An aspartate in a loop of the XisI protein, from an unclassified Limnothrix, is the landmark of this binding site. Near it lie an acidic helix and a stretch that mixes arginines with nonpolar side chains. The binder is a nanobody of 123 residues. Every structure and binding outcome here is computed rather than measured.

Target sequence: MAGDVNFRQAIQTVFQRYVGLARTDRGVELIAVCDGETGNYLLMNVGWSGRDRIHSVVVHLRAIGEQIRVEWNGTDTLIDDLIELGLREEDFVPASARSPLSAIAG

Starting binder: QVQLQESGGGLVQAGGSLRLSCTTSGLTYSSVILSWFRQAPGEEREFVGAIKGSGGSTDYADSVKGRFTISRDNAKNTFYLQMNSLKTEDTAVYYCAALVGGTGYDPDKYDYWGQGTQVTVSS

Computed backbone of the complex, before any changes:
Amino acid sequence: MAGDVNFRQAIQTVFQRYVGLARTDRGVELIAVCDGETGNYLLMNVGWSGRDRIHSVVVHLRAIGEQIRVEWNGTDTLIDDLIELGLREEDFVPASARSPLSAIAG
Amino acid sequence: QVQLQESGGGLVQAGGSLRLSCTTSGLTYSSVILSWFRQAPGEEREFVGAIKGSGGSTDYADSVKGRFTISRDNAKNTFYLQMNSLKTEDTAVYYCAALVGGTGYDPDKYDYWGQGTQVTVSS
């Protein structure tokens, strides 16, 4: 099976589920950014809470070959939702910390 | 439209049992954390327990662990709080709530709330 095509459909389905359930009355949107060409799939909060700018990543997944690297997961439900749609636990790899020197923020 | 509605509250003697129900609409249970919170007069809402996502894993506050059980019936769009060995300190308004696409049990982060149902445990 073509890995990127199967992964894309499952991720888009779960992201649209989250977007469809999100509250829309608090000045913050939940936005799905799905880019099949680079294999990057993001779910983001964007908006304002009072005077505070809200711009944050809720989920970031990268489809790389036959696997999905979980760059960020701010949910307790994402991986189970994807497995329910036919992915396997071995399809997911964690974002690994490189050596401590390469993890230094700029 | 997401809606949650509690039922099953009432007066019960200490040591007794009561089951609360939360009927939901507009939710996909695989993508949410479904939780019970409670609030006694003059106090903040406190976490009681949760059932999460497709796997249905559960978590409970220490004060109720071993006495309370959460379950759900996806066909009826309902999840439950079974309360056994009730104590007078369990007296509170009980709320069901849903968190979409998140983690944790901070009531300020929960997206949708029911209206609450009163549970009164008499000595």

Numbering runs sequentially along each chain, not by an antibody scheme. The landmark, target Asp76, meets Ile33 of the binder's CDR1 loop, Lys52 of CDR2, and Gly102 and Thr103 of CDR3. Binder Ser31 and Ser54 reach the acidic helix, while Val100, Asp111 and Tyr112 lie along target Leu21 and Arg23. Each variant makes one or more swaps in the incumbent, the best binder so far, and is compared with it.

How does tyrosine 112 to phenylalanine look for binding?

Prediction: Poor; binding deteriorates. The CDR3 ring still rests on target Arg23, but without its hydroxyl it cannot hydrogen-bond to the backbone of target Leu21. Binder Ser54 also loses its bond to target Asp81. These losses, with nothing gained in return, probably explain the decline.

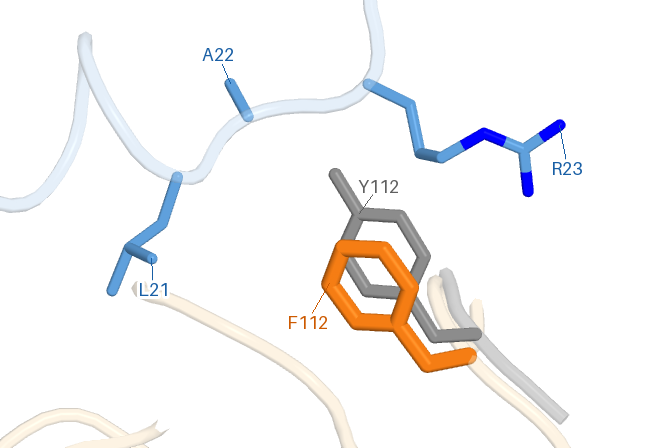
Tyrosine 112 to phenylalanine, with the old side chain in gray, the new one in orange, and target Leu21, Ala22 and Arg23 in blue. In every panel, a dashed line is a polar contact in that particular model; the text follows the consensus of the predictions, so the two can differ.

Can threonine 103 to aspartate, tyrosine 110 to tryptophan and tyrosine 112 to phenylalanine together be regarded as beneficial for engaging the target?

Prediction: No, they are highly detrimental. This CDR3 variant cannot be placed reliably on the target. An aspartate may be repelled where the threonine hydrogen-bonds to target Asp76, but its effect cannot be separated from the other swaps.

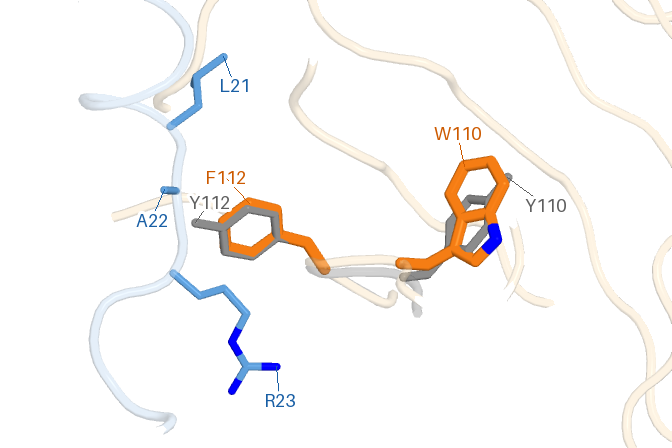
Tyrosine 112 to phenylalanine and tyrosine 110 to tryptophan, laid onto the earlier design's pose, with target Leu21, Ala22 and Arg23.

If you tried serine 30 to arginine, serine 31 to glycine and valine 32 to tyrosine in CDR1, what outcome would you anticipate?

Prediction: A decline. Arg30 trades a hydrogen bond to target Arg17 for packing against it and a salt bridge to target Glu84. Gly31 holds target Asp81 through its backbone but gives up the serine's packing on Arg17 and Tyr18. Binder Tyr32, like the valine, only grazes the target. With further contacts gained elsewhere, the loss has no obvious single cause.

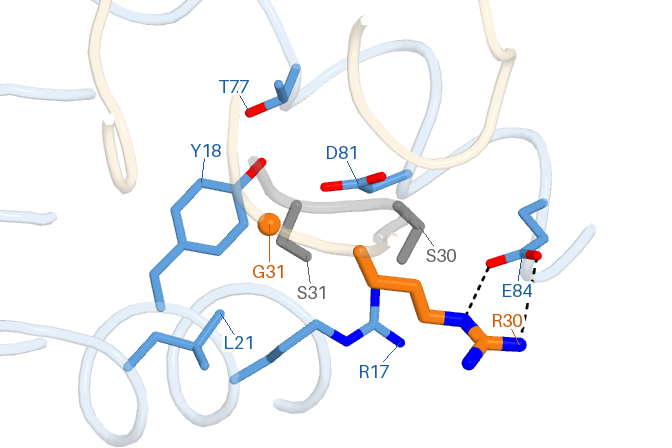
Serine 31 to glycine and serine 30 to arginine, with target Arg17, Tyr18, Asp81 and Glu84.

Does combining serine 54 to arginine, glycine 104 to lysine and tyrosine 112 to tryptophan reduce the binder's affinity?

Prediction: Yes, it reduces it sharply, and no dependable bound arrangement emerges. In the incumbent, Ser54 of CDR2 hydrogen-bonds to target Asp81 and Glu84, and Gly104 of CDR3 skims target Asp76. Long side chains may not fit there despite their complementary charge, though no swap is tested alone.

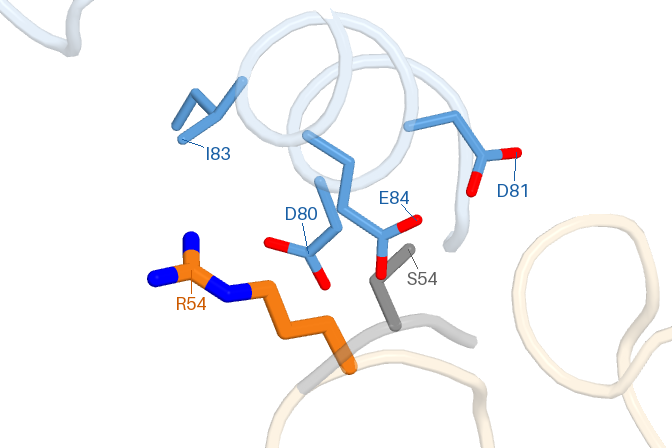
Serine 54 to arginine, with target Asp80, Asp81, Ile83 and Glu84.

Does a variant with glycine 55 to lysine, threonine 103 to leucine and tyrosine 110 to aspartate still hold onto the target as well as before?

Prediction: No, it holds on far less well, and its position is uncertain. Leucine cannot supply the threonine's side-chain hydrogen bond to target Asp76. The other swaps put charges at the rim, where CDR2 brushes target Asp80 and CDR3 brushes target Arg26. Any of them could be responsible.

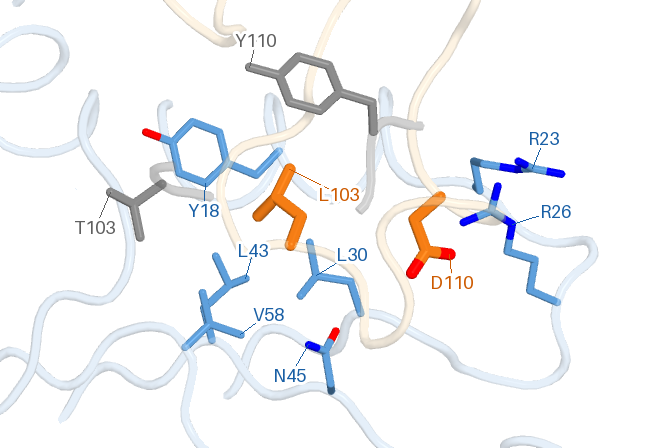
Threonine 103 to leucine and tyrosine 110 to aspartate, laid onto the earlier design's pose, with target residues including Tyr18, Arg23 and Arg26.

Does the threonine 103 to arginine variant retain less affinity than the incumbent?

Prediction: No, it retains about the same. The arginine replaces a hydrogen bond to target Asp76 with a salt bridge and bonds to the target backbone at Asn73, Gly74 and Thr75. The cost of ordering a long, flexible side chain may cancel these gains. The starting design remains the incumbent.

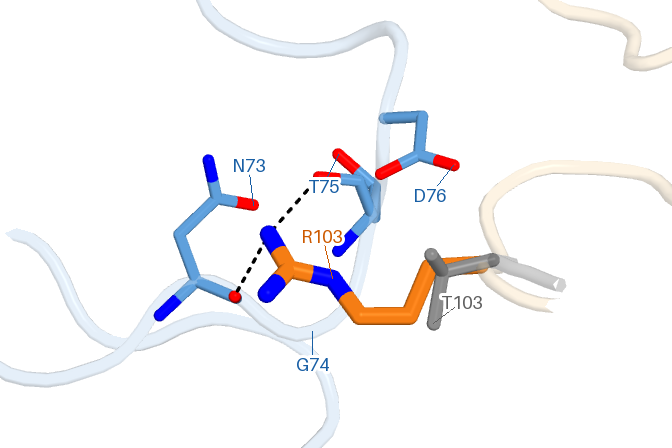
Threonine 103 to arginine, with target Asn73, Gly74, Thr75 and Asp76.

How does tyrosine 112 to methionine look for binding?

Prediction: Very poor; binding deteriorates greatly, leaving no trustworthy pose. Methionine lacks both the hydroxyl that reaches target Leu21 and the ring that lies on target Arg23. Since phenylalanine does less harm, a flat aromatic face against the arginine seems important.

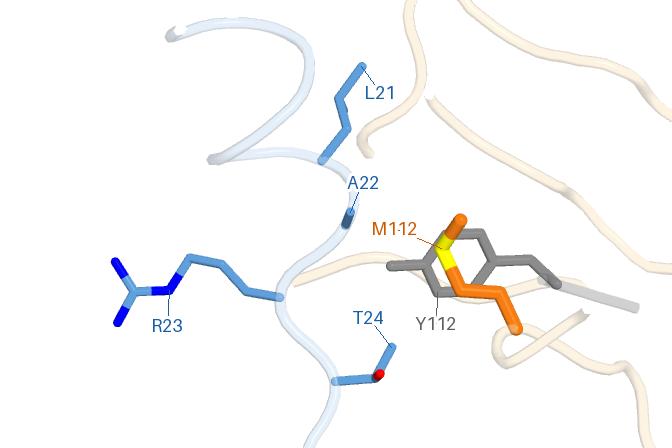
Tyrosine 112 to methionine, with target Leu21, Ala22, Arg23 and Thr24.

Can serine 30 to lysine, serine 54 to aspartate and threonine 103 to isoleucine be regarded as a beneficial set?

Prediction: No, the set is strongly detrimental. Lys30 gains a salt bridge to target Glu84, and Ile103 lies against the target loop without the hydrogen bond to Asp76. Binder Asp54 loses the serine's bonds to the acidic helix and brings a negative charge close to target Glu84. That repulsion is a plausible culprit, although it is not isolated.

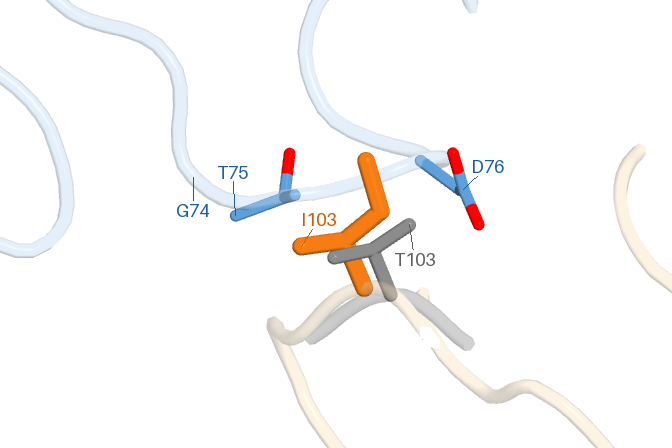
Threonine 103 to isoleucine, with target Gly74, Thr75 and Asp76.

If you tried serine 31 to glycine, lysine 52 to arginine and aspartate 111 to glutamate, what would you anticipate for binding?

Prediction: A steep decline. Arg52 touches target Asp76 but does not reproduce the lysine's salt bridge, and Gly31 again sheds packing on target Arg17 and Tyr18. Binder Glu111 keeps the aspartate's contacts with target Arg23. The missing salt bridge may contribute: preserving a charge does not always preserve its interaction.

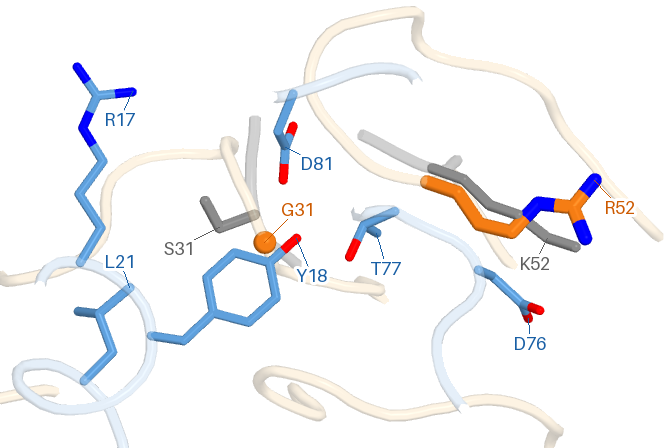
Serine 31 to glycine and lysine 52 to arginine, with target Arg17, Tyr18, Asp76 and Asp81.

Does isoleucine 33 to phenylalanine reduce the binder's affinity for the target?

Prediction: Yes, it reduces it severely. The isoleucine in CDR1 sits against target Asp76, whereas the variant finds no convincing placement. A larger, rigid ring may crowd the spot where the binder's loops converge.

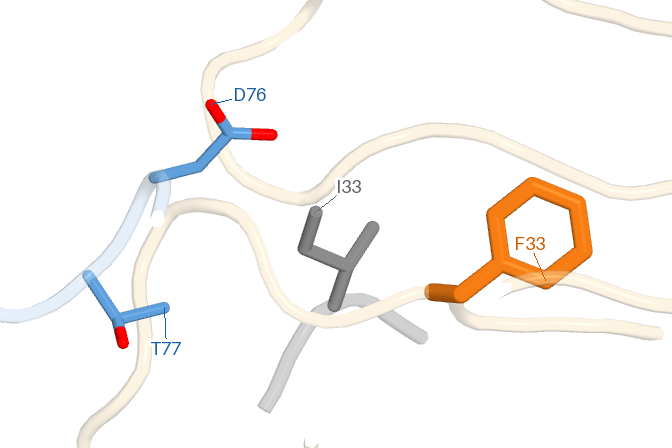
Isoleucine 33 to phenylalanine, with target Asp76 and Thr77.

Does the aspartate 111 to glutamine variant still hold onto the target as well as before?

Prediction: No, it holds on much less well, with no reliable pose to inspect. Asp111 in CDR3 leans on target Arg23 and bonds to it through the binder backbone. Glutamine could in principle do both, so the loss of negative charge near target Arg23 and Arg26 is a possible explanation.

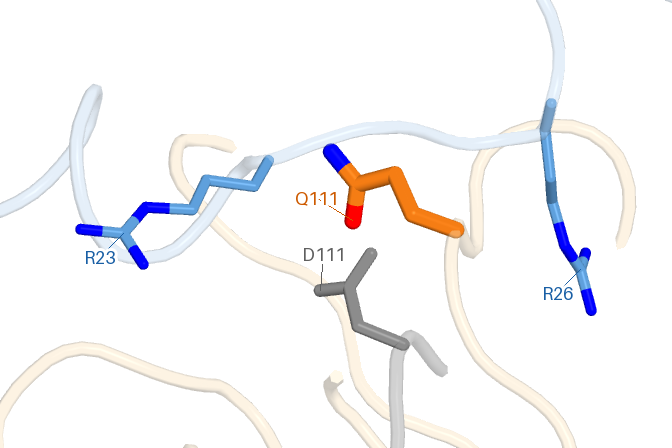
Aspartate 111 to glutamine, with target Arg23 and Arg26.

Does the serine 30 to arginine variant retain less affinity than the incumbent?

Prediction: No, it holds more, and it becomes the incumbent. In place of the serine's hydrogen bond to target Arg17, the arginine lies along that residue and forms a salt bridge with target Glu84. Binder Tyr29 gains a hydrogen bond to Glu84 too, and binder Ser31 adds a backbone bond to target Asp81 while slipping off Arg17. The gains apparently outweigh having two arginines close together. The earlier decline with Arg30 therefore seems to depend on its companion swaps.

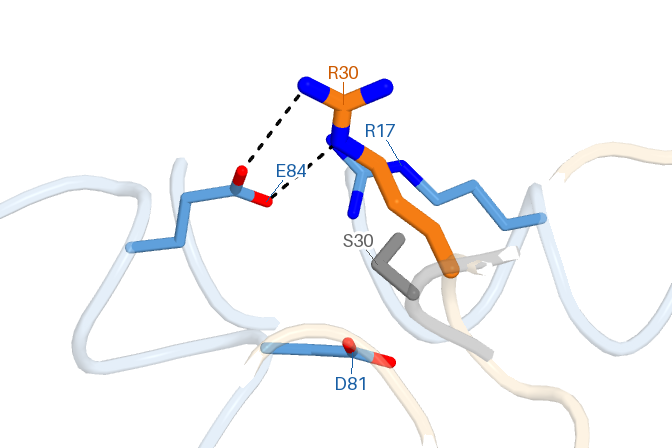
Serine 30 to arginine, with target Arg17, Asp81 and Glu84.

With Arg30 carried forward, how does glycine 101 to isoleucine look for binding?

Prediction: Poor; binding deteriorates. The glycine in CDR3 hardly reaches the target, and isoleucine adds packing on target Tyr18. However, the binder loses the new bonds from Tyr29 and the Ser31 backbone, along with Ser54's packing on target Asp80. The added bulk may shift the other loops, and the incumbent stands.

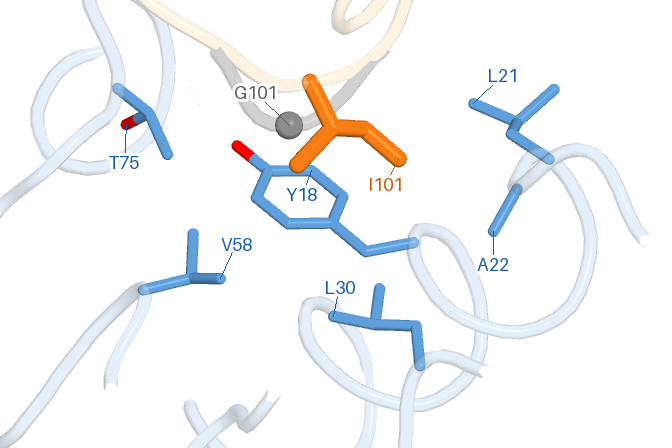
Glycine 101 to isoleucine, with target Tyr18, Ala22, Leu30 and Val58.

Can serine 31 to glycine, glycine 101 to isoleucine and tyrosine 112 to tryptophan together be regarded as beneficial for engaging the target?

Prediction: Yes, they are beneficial, and all three join Arg30 in the new incumbent. Ile101 now nestles against a nonpolar patch of target Tyr18, Ala22 and Leu30. Binder Gly31 leaves target Tyr18 and keeps only its backbone bond to Asp81. Binder Trp112 covers target Arg23 without the tyrosine's bond to Leu21. Removing the serine side chain may make room for the isoleucine, and the broader ring may offset the missing hydroxyl, but the credit belongs to the combination. Each of these swaps has also appeared in a losing variant, so context matters.

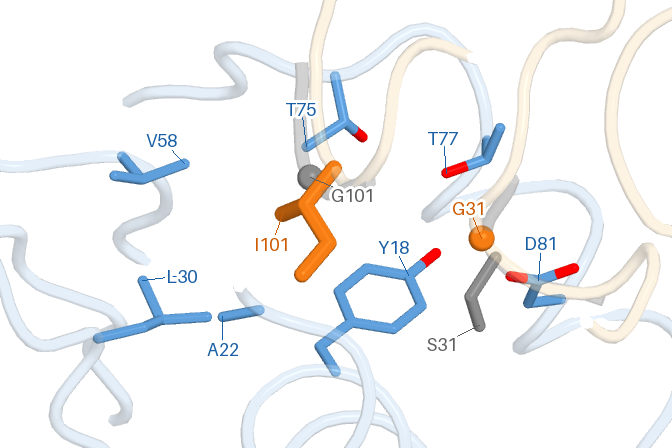
Glycine 101 to isoleucine and serine 31 to glycine, with target Tyr18, Ala22, Leu30 and Asp81.

If you tried threonine 103 to serine in this binder, what outcome would you anticipate?

Prediction: Essentially no change. Serine hydrogen-bonds to the backbone of target Gly74 instead of to Asp76, and stays against Thr75. Binder Gly104 picks up a backbone bond to target Asp76, which may compensate. The incumbent keeps its threonine.

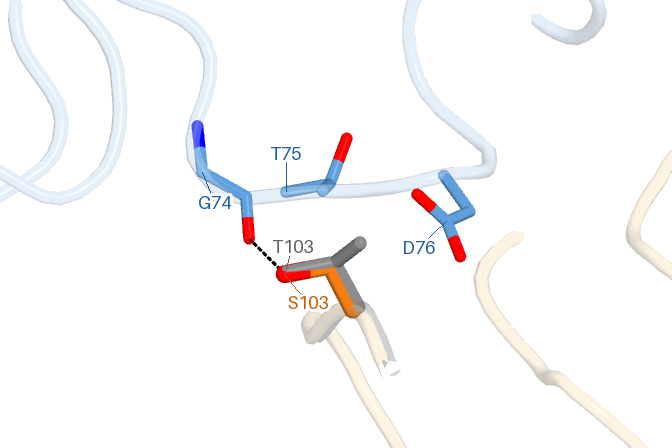
Threonine 103 to serine, with target Gly74, Thr75 and Asp76.

Does combining arginine 30 to glutamine, tyrosine 110 to tryptophan and tryptophan 112 to phenylalanine reduce affinity?

Prediction: Yes, it reduces it greatly. Gln30 touches target Arg17 and Asp81 but cannot form the salt bridge with Glu84. Binder Trp110 makes no lasting contact, and Phe112 offers target Arg23 a smaller ring. The lost charge and reduced aromatic surface may both contribute.

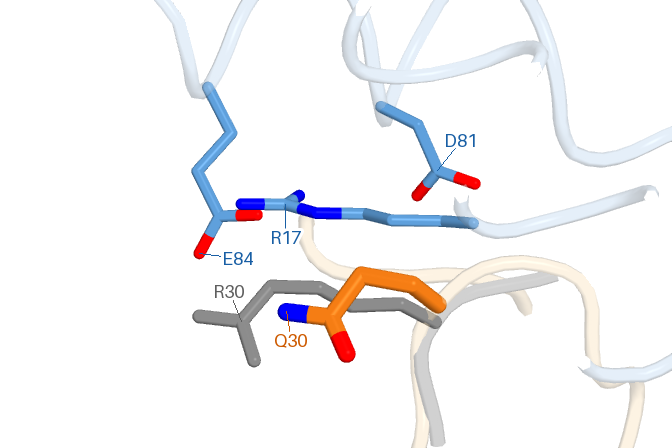
Arginine 30 to glutamine, with target Arg17, Asp81 and Glu84.

Does the glycine 31 to phenylalanine variant still hold onto the target as well as before?

Prediction: No, it holds on far less well. The ring presses against target Arg17 and Asp81, but the backbone hydrogen bond to Asp81 disappears. Binder Arg30 also parts from target Arg17, and binder Ile101 from target Ala22. Despite some new packing elsewhere, the ring seems too large for this CDR1 position, and the swap is not kept.

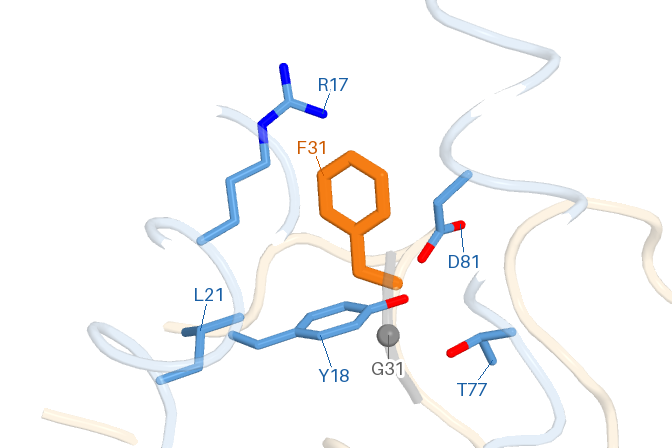
Glycine 31 to phenylalanine, with target Arg17, Tyr18, Leu21 and Asp81.

The best design overall carries serine 30 to arginine, serine 31 to glycine, glycine 101 to isoleucine and tyrosine 112 to tryptophan. It is predicted to bind far better than the starting design, with a confidently modelled interface.

Final binder: QVQLQESGGGLVQAGGSLRLSCTTSGLTYRGVILSWFRQAPGEEREFVGAIKGSGGSTDYADSVKGRFTISRDNAKNTFYLQMNSLKTEDTAVYYCAALVIGTGYDPDKYDWWGQGTQVTVSS

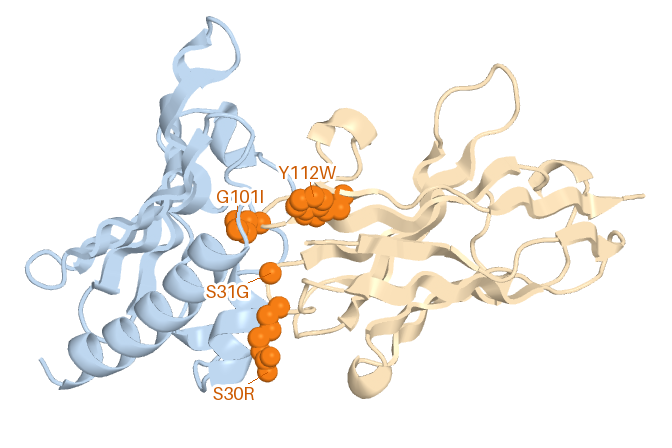
The whole final complex, with the target in pale blue, the binder in pale orange and the side chains that differ from the start as orange spheres.

The predictions favor a binder that surrounds target Asp76 with packing from Ile33, a salt bridge from Lys52 and a backbone hydrogen bond from Gly102. Binder position 103 is more permissive, accepting the hydrogen-bond donors threonine, serine and arginine. Facing the acidic helix, the predictions favor Arg30 to pair with target Glu84, a small polar Ser54, and a small residue at 31 that can bond to target Asp81.

Across the rest of the site, they favor binder Val100 on target Leu21, and an acidic residue at 111 with tyrosine or tryptophan at 112 against target Arg23. Binder Ile101 suits the nonpolar patch when Gly31 and Trp112 accompany it, but not alone. Avoid bulky rings at binder positions 31 and 33, and avoid losing the charge at 111 or the ring at 112. More tentatively, since these swaps appear only in combinations, avoid replacing Lys52 or putting a negative charge at 54 or 103, opposite the target's own acidic side chains.